The target is a STAS/SEC14 domain-containing protein from unclassified Betaproteobacteria.

Target sequence: MTFDLVWRKRGLVIHFKGVVDGKTLLSATYAVQSDKRFDELLYMVADYTDCSEFSASGIDLDQTIAMTIASSLTNAKFRLARVSTNPQVIAAADGYAAMPLNAFTVHTFPTLETAFEWLGVENL

Starting nanobody, numbered sequentially along the chain: QVQLQESGGGLVQAGGSLRLSCVASGRISSKAVFVWFRQAPGKERKFVAAINEGRSAYAESVKGRFTISRDNAKNTVHLQMNSLKPEDTAVYYCHSFLLGSIDSYWGKGTQVTVSS

The two are predicted to dock like this:
Amino acid sequence: MTFDLVWRKRGLVIHFKGVVDGKTLLSATYAVQSDKRFDELLYMVADYTDCSEFSASGIDLDQTIAMTIASSLTNAKFRLARVSTNPQVIAAADGYAAMPLNAFTVHTFPTLETAFEWLGVENL
Amino acid sequence: QVQLQESGGGLVQAGGSLRLSCVASGRISSKAVFVWFRQAPGKERKFVAAINEGRSAYAESVKGRFTISRDNAKNTVHLQMNSLKPEDTAVYYCHSFLLGSIDSYWGKGTQVTVSS
Repeated sequence: MTFDLVWRKRGLVIHFKGVVDGKTLLSATYAVQSDKRFDELLYMVADYTDCSEFSASGIDLDQTIAMTIASSLTNAKFRLARVSTNPQVIAAADGYAAMPLNAFTVHTFPTLETAFEWLGVENL
Repeated sequence: QVQLQESGGGLVQAGGSLRLSCVASGRISSKAVFVWFRQAPGKERKFVAAINEGRSAYAESVKGRFTISRDNAKNTVHLQMNSLKPEDTAVYYCHSFLLGSIDSYWGKGTQVTVSS
């Protein structure tokens, strides 16, 4: 597993580790969205701090983006924080988060501390 | 098994309009999500618009110009594209899936070319 899920009260932290490709993102998205706790989430943190390589592209990335946007159509209060200083991760997040105005809010932060501050929740 | 077929692409002058259709064959849930992506030559595929049972979302570059709509009786999703610009030139792909399912479907795409 190149990711770990840490479920909190109405929140989720995903810790990505090592090489993150499109299949990793898709697997993580599926694991999250098929869990019964998903419907009650108010926030999610995608933590790329320990990601050594980000190579997500192609149809798996497109599907991951589509699944994330779709969940925002059902939960407009849902907030997604991404934690990374990796330009490839930031570029993927920015191209994706640049729009839709009536979808949930997505922001990228350099550290977990700043992400949790934005979310208004306690750090692990 | 679900198959998606796009149609309605073509050549149009800047400022013109096109209406794309995506017809789903086979059994598809009314709760399925439909998404339009587009891919310009030499570029990565980009999100355009999405619709579920009752809500829609748009990329900022097309908001106010494009409208996604759905006709469940005909298993069809449309993309009305107005005020077209040369930047809208791309192959447009229809994508569908059910939230929380591993199954997803892609059409083969339809070419839209906007001349200046």

All structures and effects here are computed: a model's rating of the interface, not a laboratory assay, decides each outcome.

Q: What does A57Y+L99R, in CDR2 and CDR3, do to the starting nanobody?

A: It is predicted to be severely damaging, so the start remains the running best. Binder Ala57 originally rests against Pro100 in a target loop, and binder Leu99 against target Ser71. The variant cannot be placed reliably on the target, leaving its contacts unknown. The tyrosine may be too large for an alanine's space, but the arginine could also be responsible.

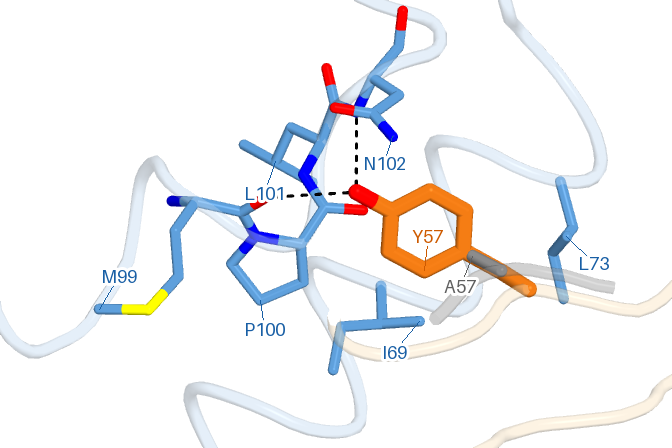
A57Y is shown near target Ile69, Leu73 and Pro100, with the old side chain gray, the new one orange and target residues blue. Here and below, any dashes link polar atoms that lie close in one sampled model; a bond that most other predictions lack is treated as absent in the text.

Q: How does V33F+I102F, in CDR1 and CDR3, fare?

A: The pair is expected to reduce affinity and is dropped. Binder Phe33 keeps valine's contact with target Ala70 and reaches target Leu73, while binder Asn52 loses its hold on that leucine. Binder Phe102 meets target Tyr30, just as isoleucine does. The ring at 33 may displace a neighbor rather than add useful contact, though the two mutations are not separated.

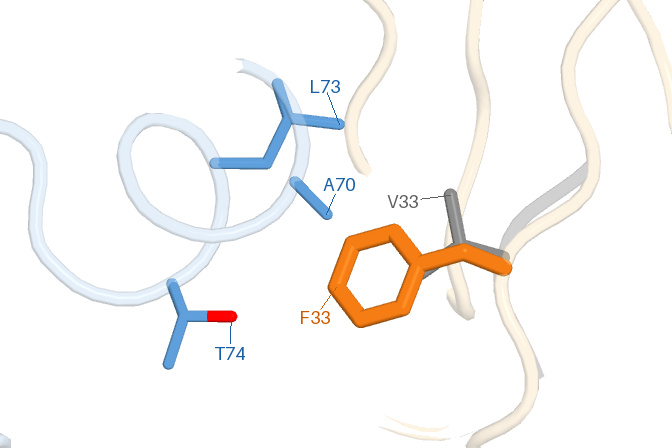
V33F is shown with target Ala70, Leu73 and Thr74.

Q: What comes of A50R+R55Q+S56T+Y58F, all in CDR2?

A: A large loss of affinity is expected, and the start is retained. Beforehand, binder Arg55 lies along target Leu73 and hydrogen-bonds to its backbone, while the other three residues only graze the target. No dependable complex emerges for the variant. One possibility is that a long, charged arginine at 50 fits poorly beside the target's hydrophobic Ile69 and Leu73.

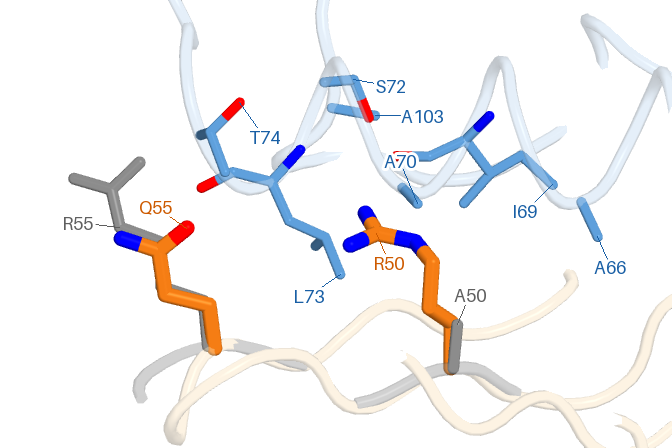
A50R and R55Q are shown near target Ile69, Ala70 and Leu73, with the variant laid onto the earlier design's pose.

Q: And N52V+H95M+G100L+I102M, across CDR2 and CDR3?

A: These are predicted to be tolerated, with no real gain, so the running best stands. Binder Val52 adds target Thr74 to its Leu73 contact, Met95 adds target Ala66 to Gln63, and Leu100 settles against target Ser34. Binder Met102 keeps target Tyr30, reaches Leu26 and makes a backbone hydrogen bond to Gln63. However, binder Phe37 loses target Ala66 and binder Phe97 loses target Ala70, which may cancel the gains.

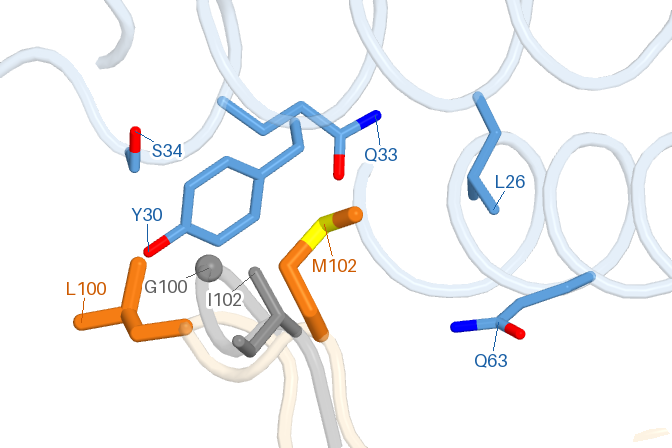
I102M and G100L are shown with target Leu26, Tyr30, Gln33, Ser34 and Gln63.

Q: What is the effect of R55K+L99F?

A: Affinity is expected to stay about level, and neither mutation is kept. Binder Lys55 still leans on target Leu73 but lacks arginine's hydrogen bond, while binder Asn52 gains one to the backbone of target Ala70. Binder Phe99 spreads from target Ser71 onto Gln33 and Ala70, yet the broader contact brings no net benefit.

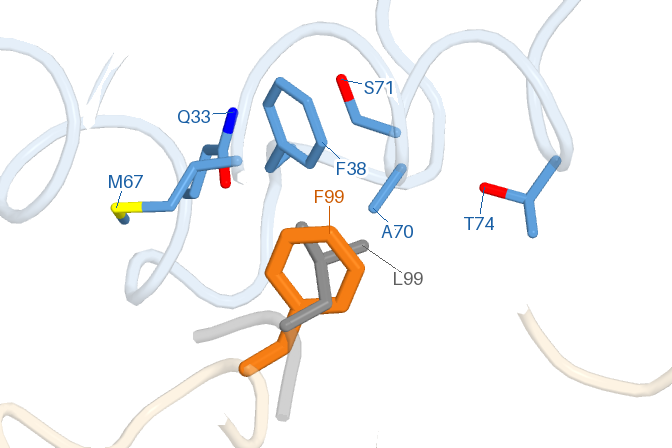
L99F is shown with target Gln33, Ala70 and Ser71.

Q: What happens with N52L+I102L?

A: This step is predicted to be advantageous and becomes the running best. Binder Leu52 contacts target Leu73 as asparagine does, but now one hydrophobic side chain faces another, plausibly a better match. Binder Leu102 retains target Tyr30 and adds Leu26, along with a backbone hydrogen bond to Gln63. Either mutation, or both, could supply the gain.

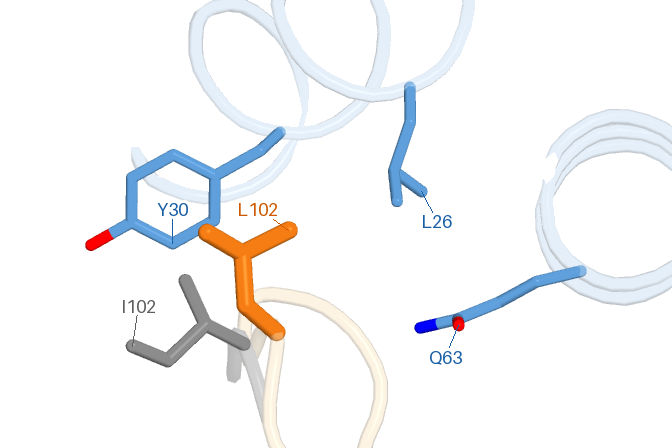
I102L is shown with target Leu26, Tyr30 and Gln63.

Q: Where does L52D+L99T lead?

A: Expected affinity falls, so both leucines stay. Binder Asp52 still meets target Leu73, but a carboxylate gives up favorable contact with water when pressed against a hydrocarbon side chain, which may explain the decline. Binder Leu99 sits on target Ala70 in the running best, whereas the shorter threonine only brushes it.

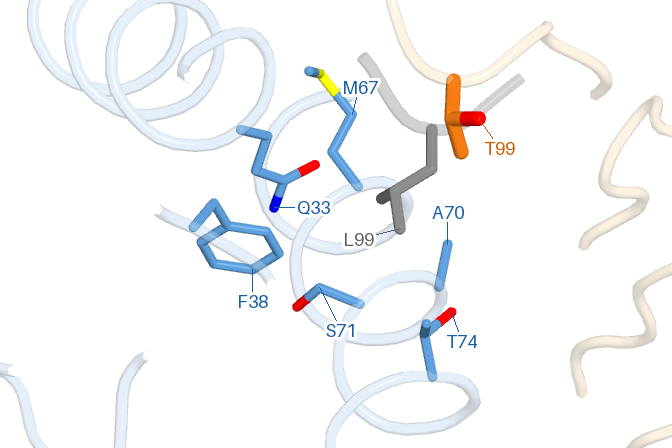
L99T is shown with target Ala70, Ser71 and Thr74.

Q: How does Y58H+S101G compare with the running best?

A: It is predicted to be damaging and is set aside. Both positions are peripheral: binder His58 picks up a faint contact with target Pro100, and Gly101 skims target Tyr30, where serine also skims Met67. Elsewhere, binder His95 gains contact with target Gln63, but binder Arg55 loses its packing against target Leu73 and binder Leu102 leaves target Leu26. The harm may therefore be indirect, perhaps through a more flexible CDR3.

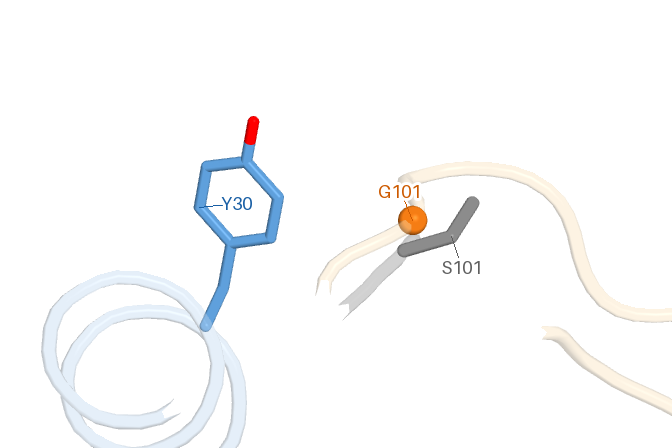
S101G is shown beside target Tyr30.

Q: What about L52H+R55K+S101R+L102I?

A: The set is predicted to be tolerated, leaving the running best in place. Binder His52 shifts from target Leu73 to Thr74, Lys55 preserves both of arginine's interactions with target Leu73, and Arg101 stays as marginal as serine. Binder Ile102 matches leucine's contacts with target Leu26, Tyr30 and Gln63, so those contacts do not require leucine itself.

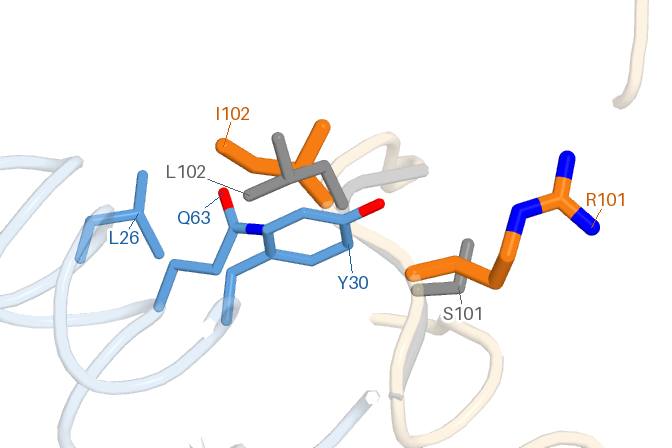
L102I and S101R are shown with target Leu26, Tyr30 and Gln63.

Q: What does R55F+H95W do?

A: It is expected to reduce affinity sharply and is discarded. The modelled binding arrangement becomes too uncertain to read. Phenylalanine at binder position 55 has no side-chain donor to replace arginine's hydrogen bond to target Leu73. Tryptophan may also be too bulky at 95, where histidine lightly touches target Gln63 and Ala66.

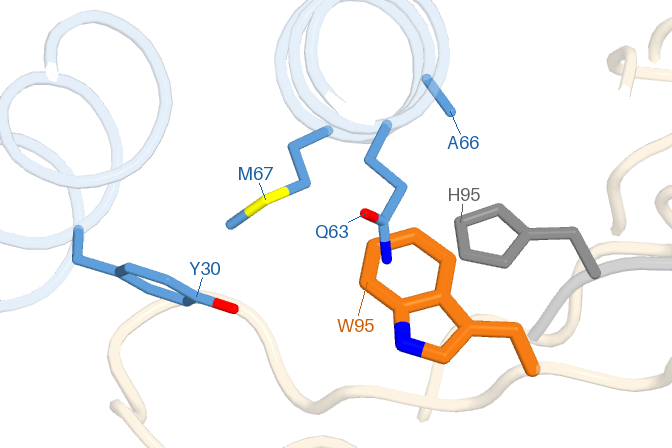
H95W is shown with target Tyr30, Gln63, Ala66 and Met67.

Q: How does G100K+S101Q, in CDR3, turn out?

A: The pair is expected to enhance affinity and is carried forward. Binder Gly100 only skirts target Tyr30, Gln33 and Ser34, whereas lysine lies against Ser34 and forms a salt bridge with target Asp39. Binder Gln101 remains marginal near target Tyr30, and binder Arg55 loses its packing against target Leu73. The new charge pair is the likeliest source of the gain, although lysine is not tested alone.

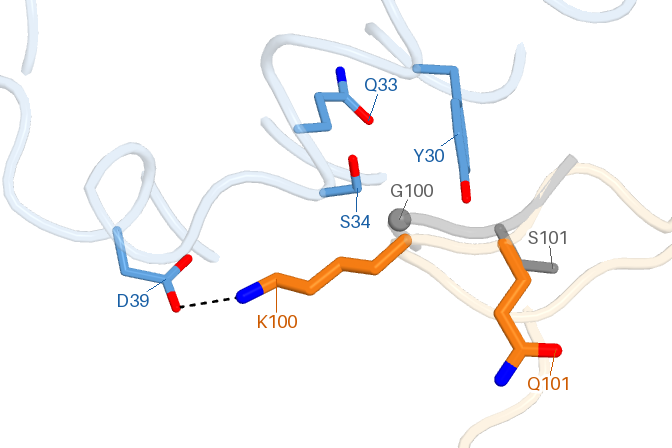
G100K and S101Q are shown with target Tyr30, Gln33, Ser34 and Asp39.

Q: What follows from V33W+V35L+S56W+L99V?

A: The prediction is severe damage, and the running best is unchanged. Beforehand, binder Val33 and Leu99 both contact target Ala70, while binder Val35 and Ser56 sit just within reach of target Ala66 and Leu73, respectively. The variant has no trustworthy placement. Three side chains grow beside the same target helix, so crowding is a reasonable guess.

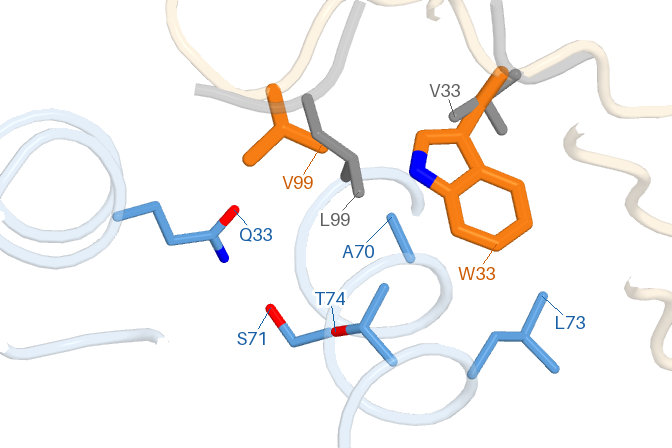
L99V and V33W are shown near target Ala70, Ser71 and Leu73.

Q: What is the result of S56T+A59M+L99P+D103P?

A: This combination is predicted to be advantageous and takes over as the running best. The mutated residues' own contacts do not explain why. Binder Thr56 and Met59 remain at the fringes of target Leu73 and Pro100, Pro99 gives up leucine's contact with target Ala70, and Pro103 stays clear of the target.

Their neighbors do change. Binder Lys100 trades target Ser34 for Gln33 and Phe38, binder Arg55 again lies along target Leu73, and binder Ser104 loses its hydrogen bond to target Gln63. Proline restricts the backbone, so the two prolines may hold CDR3 in a shape that seats the lysine better.

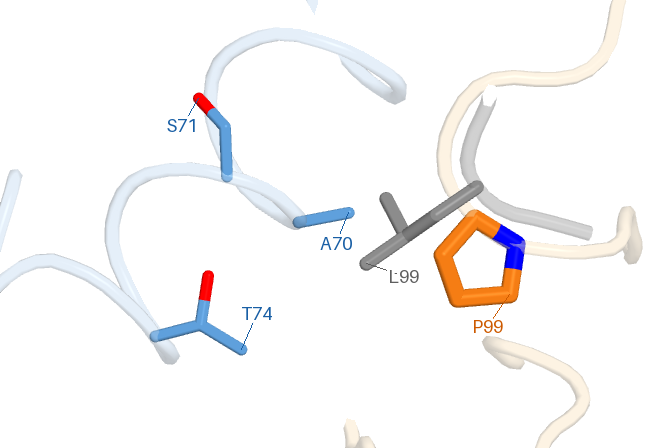
L99P is shown with target Ala70, Ser71 and Thr74.

Q: What does M59A+K100G do?

A: Reduced affinity is expected, so methionine and lysine are retained. Binder position 59 grazes target Pro100 with either residue. Glycine at binder position 100, however, forfeits the salt bridge to target Asp39 and the close contact with Gln33 and Phe38. Binder Ser104 recovers its hydrogen bond to target Gln63, evidently without making up the difference. This supports the inference that Lys100 is valuable.

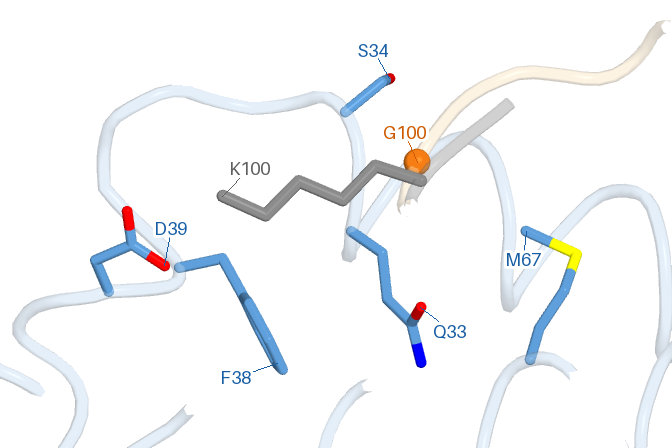
K100G is shown with target Gln33, Phe38 and Asp39.

Q: How does V33I+L52A+T56S+F97P fare?

A: It is predicted to be highly damaging and is not adopted. No credible complex is obtained. In the running best, binder Phe97 covers target Ala66, Met67 and Ala70, and binder Leu52 meets target Leu73. Proline and alanine offer much less hydrophobic surface, a likelier cause than the modest changes at 33 and 56.

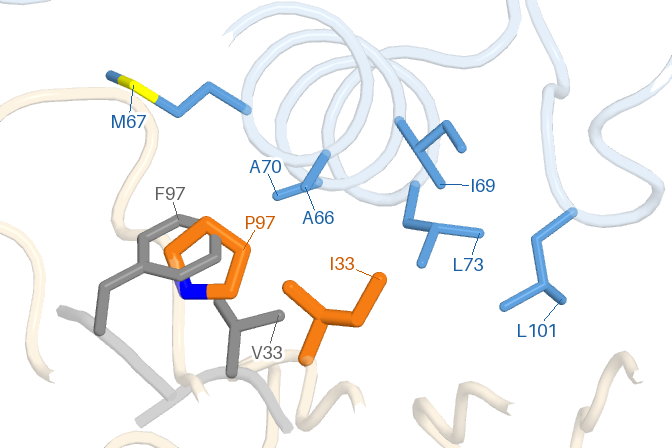
F97P and V33I are shown near target Ala66, Met67, Ala70 and Leu73.

Q: And L52P+F97R+L102M+S104L?

A: Affinity is expected to drop steeply, so the running best holds. The variant's position on the target is unresolved. Arginine at binder position 97 would bring a charge to the nonpolar patch that phenylalanine covers, and proline at 52 could distort CDR2 beside target Leu73. Met102 is less suspect, having appeared in a tolerated step, while Leu104 replaces a serine that scarcely reaches target Gln63.

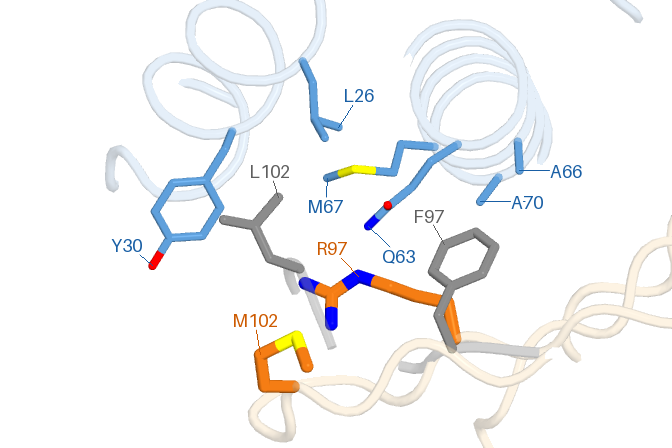
F97R and L102M are shown near target Tyr30, Ala66, Met67 and Ala70, with the variant laid onto the earlier design's pose.

Q: Which design is best overall?

A: It is the one carrying N52L+S56T+A59M+L99P+G100K+S101Q+I102L+D103P. Its interface is modelled with confidence, and its predicted binding is far better than that of the start.

Final sequence: QVQLQESGGGLVQAGGSLRLSCVASGRISSKAVFVWFRQAPGKERKFVAAILEGRTAYMESVKGRFTISRDNAKNTVHLQMNSLKPEDTAVYYCHSFLPKQLPSYWGKGTQVTVSS

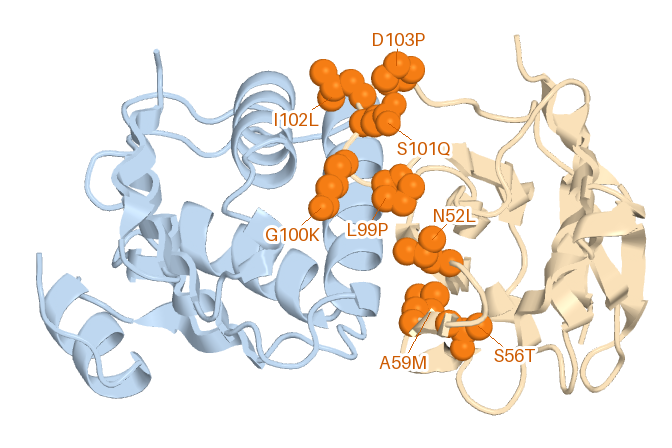
The whole final complex is shown with the target pale blue, the binder pale orange and the side chains that differ from the start as orange spheres.

Q: What does this target want from a binder?

A: The predictions favor hydrophobic cover along the target helix running from Ile59 to Leu73. The binder supplies an aromatic Phe97 over target Ala66, Met67 and Ala70, a compact Val33 on Ala70 and Leu52 on Leu73. Its framework contributes too, with Phe37 on target Asp62 and Ala66, Phe47 on Ile69 and Pro100, and Trp106 on Ile59 and Asp62. These framework roles rest on contacts alone, since none is mutated.

Around that core, the predictions favor positive charges opposite the target's aspartates: binder Arg45 at Asp62 and binder Lys100 at Asp39. Binder position 55 suits a long hydrogen-bond donor, arginine or lysine, for the backbone of target Leu73. Position 102 suits an aliphatic side chain against target Leu26 and Tyr30, and prolines at 99 and 103 may help shape CDR3.

The predictions disfavor variants with large aromatics at binder positions 33, 57 or 95, arginine at 50, aspartate, alanine or proline at 52, or proline or arginine in place of Phe97. Each of these comes with other mutations, so the individual blame remains an inference.